Interviewer: The target is a rubrerythrin diiron-binding domain-containing protein from Nitrospinota: MRKEKLEMLKGNMSPPRASFQCVDAMEISLCIEKEGLFFYESAGKKVQNPKVREMFSRLAGEEREHIQILKEKSQFLQPVIVNRSRPKERLERFMVEELEGKIFPSLNDSAMKNIKSDKQALELGIDSEKRSIAMLQELLEKEKKLDVKAIFSHLMVEEKKHLALLEDLKKQL

The starting nanobody, numbered sequentially along its chain, is: QVQLVESGGGLVQVGGSLRLSCVVSGSVSIFYIMGWYRQAPGKRREMVADITSTGSARYAGSVKGRFTISRDNAKKTSYLQMNNVKPEDTGVYYCRLGFVSGYWGQGTQVTVSS

Predicted structure:
Amino acid sequence: MRKEKLEMLKGNMSPPRASFQCVDAMEISLCIEKEGLFFYESAGKKVQNPKVREMFSRLAGEEREHIQILKEKSQFLQPVIVNRSRPKERLERFMVEELEGKIFPSLNDSAMKNIKSDKQALELGIDSEKRSIAMLQELLEKEKKLDVKAIFSHLMVEEKKHLALLEDLKKQL
Amino acid sequence: QVQLVESGGGLVQVGGSLRLSCVVSGSVSIFYIMGWYRQAPGKRREMVADITSTGSARYAGSVKGRFTISRDNAKKTSYLQMNNVKPEDTGVYYCRLGFVSGYWGQGTQVTVSS
Repeated sequence: MRKEKLEMLKGNMSPPRASFQCVDAMEISLCIEKEGLFFYESAGKKVQNPKVREMFSRLAGEEREHIQILKEKSQFLQPVIVNRSRPKERLERFMVEELEGKIFPSLNDSAMKNIKSDKQALELGIDSEKRSIAMLQELLEKEKKLDVKAIFSHLMVEEKKHLALLEDLKKQL
Repeated sequence: QVQLVESGGGLVQVGGSLRLSCVVSGSVSIFYIMGWYRQAPGKRREMVADITSTGSARYAGSVKGRFTISRDNAKKTSYLQMNNVKPEDTGVYYCRLGFVSGYWGQGTQVTVSS
């Protein structure tokens, strides 16, 4: 109890037991998908093996498709104008503190700049997919709303498919 | 109930080494990411390193090449090996488990002396 209060006073705590709305889950999912798209497109330019390049191009294409689907669904969930002092602030803090740049390496990340081989690029993709799955597993364990769980569960299925494809390709090299 | 207990902090000379440990007790998923964060006086808490349950590690740029994170899933323990420490590494080091719920340890002081 006292320790949790002290941690909150330090200003780095994520809100405990925060439940996301369906719109929030779509924004979180979009962030993950956009980071993945950017990674596979950028890393794809650095890889030499045609099979690896083709796989990264395929995964980038799938991320692009998922982004379009999420955007279309989000249009039907656009909320009526309401006071947003708490829900929007909570989502923004979570995204900055826990999500952005935490799953896939960004352009400015030295890991992205220092890709020297196809194996390194594959390992970065595999590591990023594992991080995405770990986050989604935690979100699913904490969320109670069925529509939110459905969104995260669907994304987790797709990320597990990507992981399997990358791991299988790595074995062939 | 989940508890995280750090150990291994203390005084270390510039260029020296220190090994931090964090033992997790209680009923919690081994799939959660384990991490180390630090807070220097007057600064915000920052990520130092984290590691997935399968051993995929990531580091802050300021410690890359000098620090190594590892974990033992059977012991529910994470380790931070700090090598070639610098004065800017001084601060309180916190163990973290998970993303959303964010379980934190109480912190262990690391002081780098010249």

Designer: All structures and binding changes here are predicted, not measured in the lab.

Interviewer: Are the binder substitutions F99->V and G102->A, in CDR3, expected to increase affinity?

Designer: Yes, an increase is expected. V99 keeps phenylalanine's packing against target M135 and backbone hydrogen bond to target E138, while A102 grazes target R17. The pose shifts: binder V100 trades target F94 for F20, and binder F31 and Y103 reach target Q137 and K142. Neither substitution is isolated, and both enter the template, the best design so far.

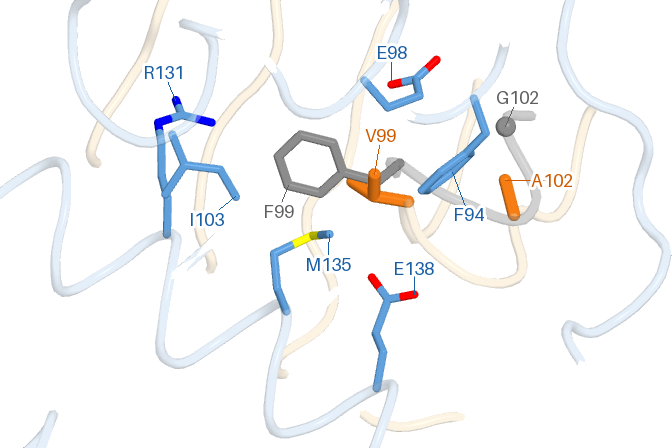
F99->V and G102->A, with old side chains gray, new ones orange and target residues, including M135 and E138, blue. In every panel, a dashed line is a polar contact in that particular model; the text goes by what most predictions agree on, which may be fewer bonds.

Interviewer: Predict how T54->R, R96->L, V99->G and Y103->G shift affinity.

Designer: Downward; affinity likely drops sharply, and no reliable pose emerges. The original residues contact target K130, E98, M135 and K142, respectively. Losing the salt bridge to E98 may contribute.

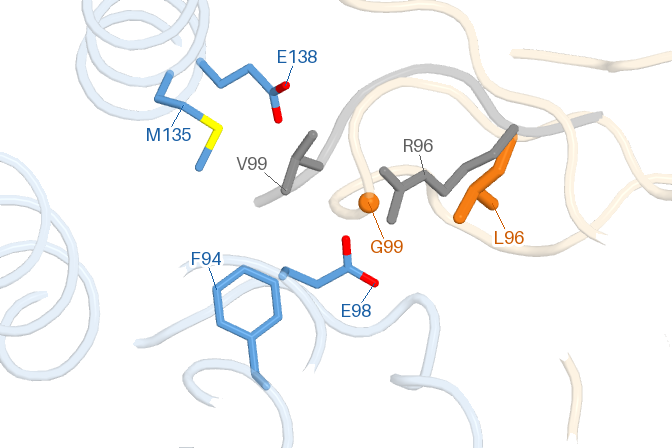
V99->G and R96->L on the template's pose, near target E98 and M135.

Interviewer: Up, down, or flat: binding after D50->R in CDR2?

Designer: Far down, in the prediction. Aspartate forms a salt bridge with target R131, whereas the variant has no dependable placement. In the template's pose, arginine would plausibly face a like charge.

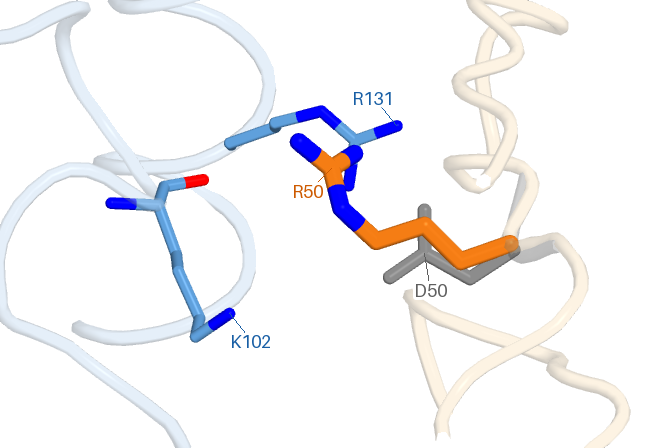
D50->R on the template's pose, near target K102 and R131.

Interviewer: Is D50->R with R58->Y expected to increase affinity?

Designer: No; a large decrease is expected, with the pose uncertain. Binder R58 hydrogen-bonds to target K102's backbone but lies near positive target R131. Tyrosine would ease that repulsion, yet the pair also removes D50's salt bridge.

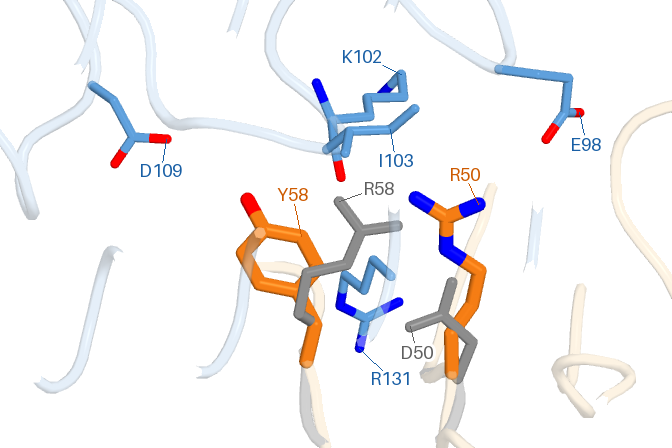
R58->Y and D50->R on the template's pose, near target K102 and R131.

Interviewer: Which way do Y32->F, A57->T, V99->R and V100->I shift affinity?

Designer: Likely far downward, with no settled pose. Binder Y32 loses the hydroxyl that can bond to target E141, and position 99 brings a charge beside hydrophobic target M135. Binder V100's packing might also suffer, while A57 only brushes target R131.

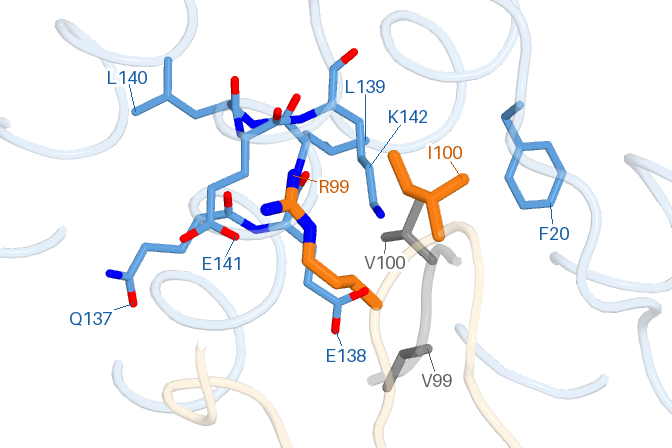
V100->I and V99->R on the template's pose, near target F20, E138 and L139.

Interviewer: Up, down, or flat after I51->W and G98->R?

Designer: Predicted binding is far down. I51 lightly touches target R131, and G98 target E138. Much larger side chains may distort CDR2 or CDR3, but there is no trustworthy pose to show it.

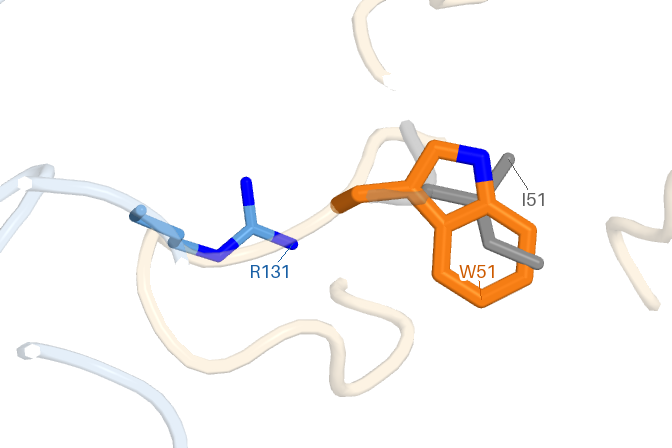
I51->W on the template's pose, near target R131.

Interviewer: Should Y32->D, T52->D, T54->V and A102->W increase affinity?

Designer: No; a large decrease is expected, and the placement is unresolved. Aspartate replaces a ring lying against target E138 and E141, which could cause repulsion. The other three positions, near target R131, K130 and R17, may also contribute.

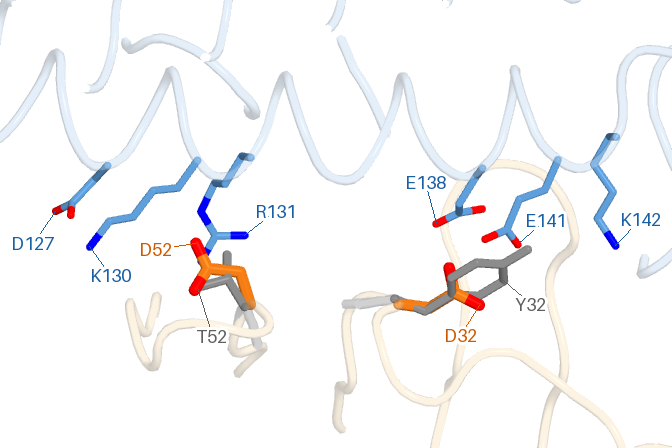
Y32->D and T52->D on the template's pose, near target R131, E138 and E141.

Interviewer: Predict the direction for R96->Y in CDR3.

Designer: Downward; affinity likely drops greatly. Arginine forms a salt bridge with target E98, while neutral tyrosine holds no lasting contact. Binder Y103 also loses its hydrogen bond to target K142. The positive charge appears important.

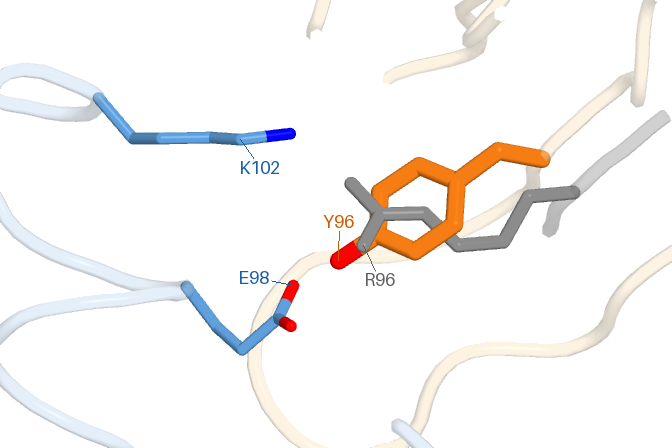
R96->Y near target E98 and K102.

Interviewer: Up, down, or flat after Y32->M in CDR1?

Designer: Down, as modelled. Tyrosine rests against target E138 and E141 and hydrogen-bonds to E141. Methionine, lacking ring and hydroxyl, keeps none of this, and binder Y103's bond to target K142 disappears.

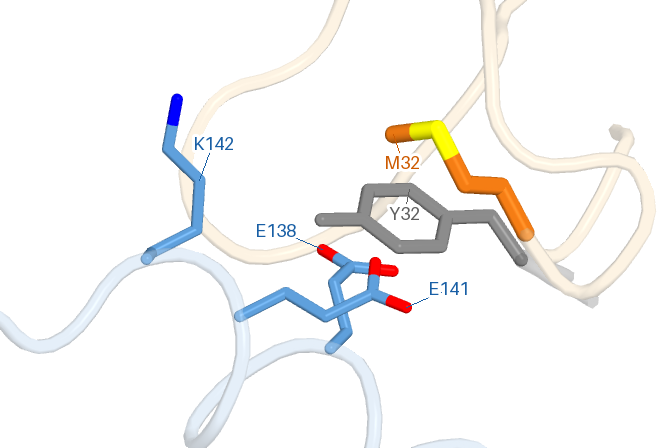
Y32->M near target E138, E141 and K142.

Interviewer: Is V100->A in CDR3 expected to increase affinity?

Designer: No; a large decrease is expected, without a clear pose. Valine nestles among target F20, M135, E138 and L139. Alanine is probably too small to fill that largely hydrophobic patch.

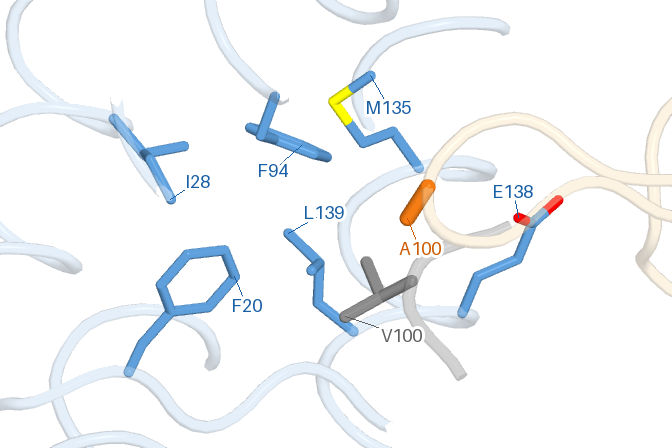
V100->A near target F20, M135 and L139.

Interviewer: Which way does I30->S in CDR1 shift affinity?

Designer: Upward; affinity likely rises, and S30 joins the template. Neither residue steadily touches the target, so the effect seems indirect. Binder S29 gains a hydrogen bond to target E141, and binder F31 settles against target E138 and E141. Meanwhile, binder T54, V100 and S101 lose contacts with target K130, F20 and E138, respectively.

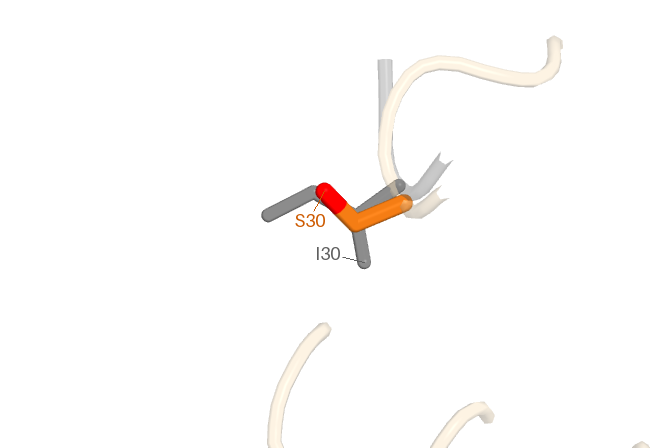
I30->S, with no target residue close enough to draw.

Interviewer: Up, down, or flat after D50->R on this template?

Designer: Predicted binding is far down again. The salt bridge to target R131 is removed, and no convincing alternative pose appears.

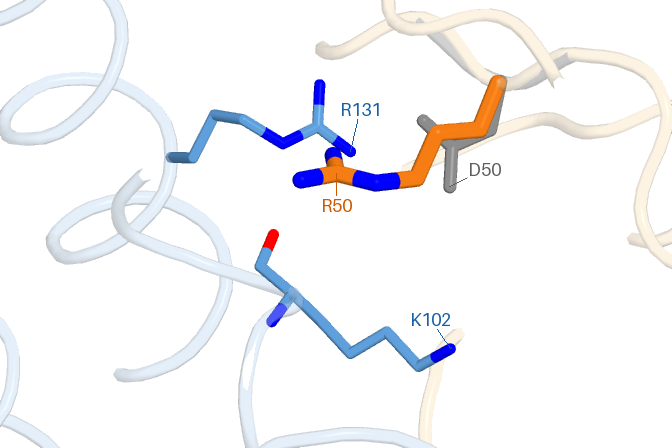
D50->R on the template's pose, near target K102 and R131.

Interviewer: Should T52->D, T54->Y, S56->E and V100->W increase affinity?

Designer: No; a large decrease is expected, with no firm placement. Binder S56 hydrogen-bonds to target D127, which could repel glutamate, and tryptophan may overfill valine's space by target F94 and L139. Effects of replacing the threonines, near target R131 and K130, cannot be separated out.

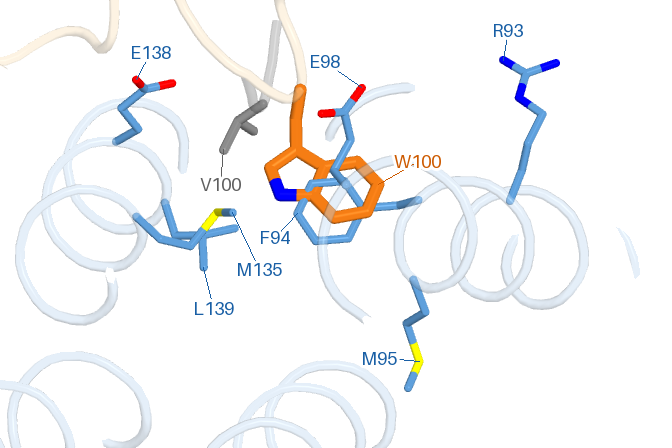
V100->W on the template's pose, near target F94, M135 and L139.

Interviewer: Predict the direction for V99->N.

Designer: Downward; affinity likely falls steeply, and the pose becomes uncertain. Valine sits against target E98 and M135. Asparagine is similar in size but polar, suggesting that this site needs hydrophobic packing.

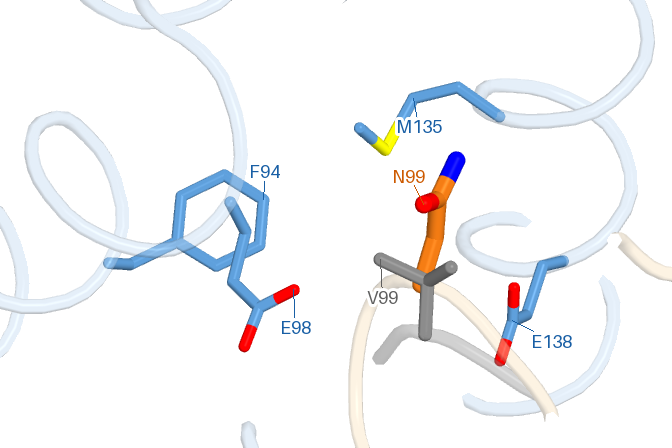
V99->N near target E98, M135 and E138.

Interviewer: Up, down, or flat after D50->R with A102->G?

Designer: Far down, by prediction, with no reliable pose. Binder A102 has no steady target contact, and restoring glycine apparently cannot offset losing the salt bridge to target R131.

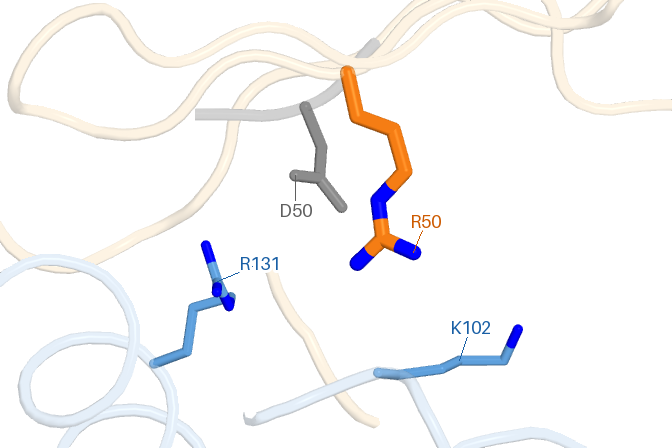
D50->R near target K102 and R131.

Interviewer: Is G98->S expected to increase affinity?

Designer: No; a large decrease is expected, and the placement is unclear. Glycine only grazes target E138, so contacts don't explain this. CDR3 may need its small size or backbone freedom.

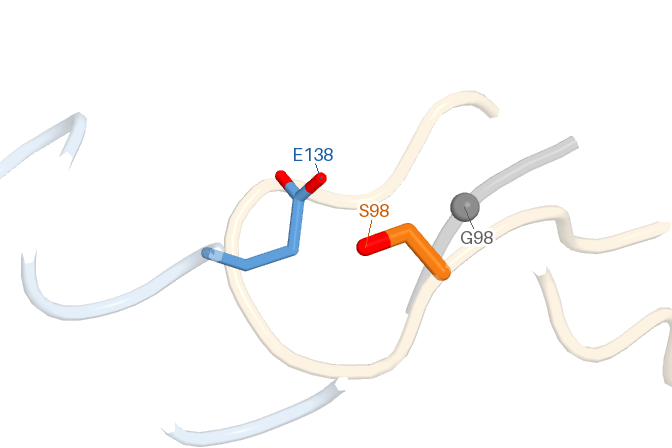
G98->S near target E138.

Interviewer: Which way do D50->R, R58->Y, V99->I and A102->G shift affinity?

Designer: Upward; affinity likely rises, and all four enter the template. In a shifted pose, position 50 swaps its salt bridge with target R131 for one with target E98, also bonding to that residue's backbone. Y58 lies against target K102 and R131 without arginine's like charge, and its hydrogen bond moves to target G101's backbone. I99 retains target M135 and E138, while G102 makes no steady contact. Binder framework residues Y37 and M47 now reach target E98 and K102.

Every earlier D50->R variant fares badly, so arginine seems to depend on this combination. V99->I is the new ingredient, but it is never tried alone.

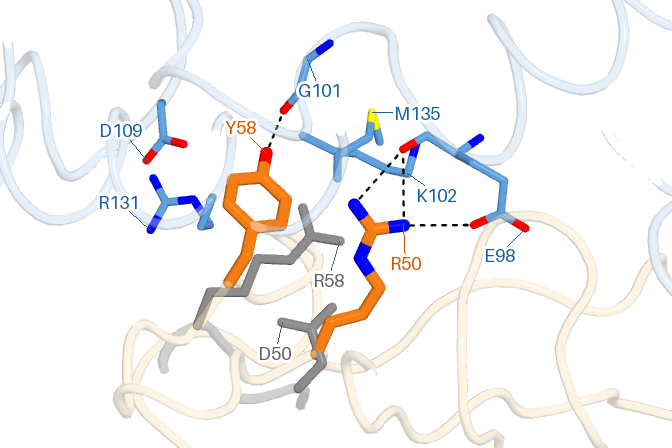
R58->Y and D50->R near target E98, G101, K102 and R131.

Interviewer: Up, down, or flat after F31->Y, R50->D, Y58->N and I99->W?

Designer: Computed binding is far down. D50 regains target R131 but gives up E98, N58 loses target G101 and K102, and Y31 keeps only target Q137. W99 adds packing with target I103 and A134, yet the pose shifts and binder Y32 and I33 lose contacts. The losses plausibly outweigh the gains.

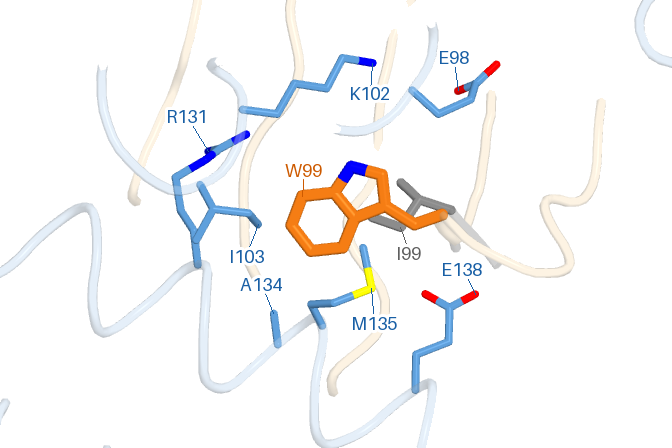
I99->W near target I103, A134 and M135.

Interviewer: Which design is best overall?

Designer: The one carrying I30->S, D50->R, R58->Y and F99->I, predicted to bind far better than the start, with a confident interface: QVQLVESGGGLVQVGGSLRLSCVVSGSVSSFYIMGWYRQAPGKRREMVARITSTGSAYYAGSVKGRFTISRDNAKKTSYLQMNNVKPEDTGVYYCRLGIVSGYWGQGTQVTVSS

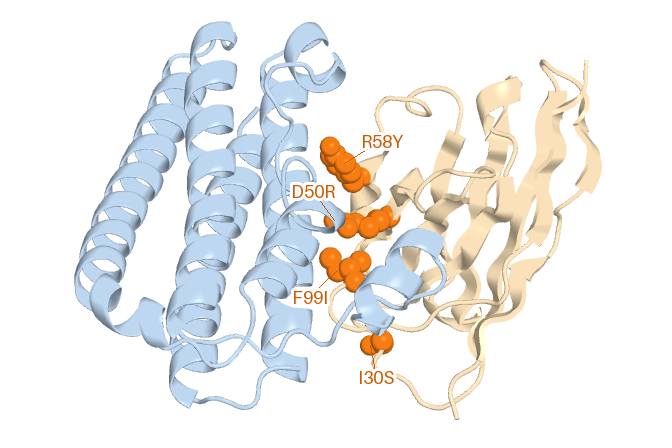
The final complex, with the target pale blue, the binder pale orange and side chains that differ from the start as orange spheres.

Interviewer: What does this target want from a binder?

Designer: The predictions favor medium-sized hydrophobic side chains at binder positions 99 and 100, covering target M135, F94 and L139 while their backbones bond to target E138. They favor binder R96 opposite target E98, glycine at binder 98, and aromatic F31 and Y32 against target E138 and E141, with serine at binder 30 apparently helping indirectly.

Binder 50 takes a salt bridge: aspartate to target R131 or, in the best design, arginine to target E98, accompanied by binder Y58, I99 and G102. The predictions disfavor that arginine on its own, a polar residue at binder 99, shrinking V100, or giving up R96, G98 or Y32.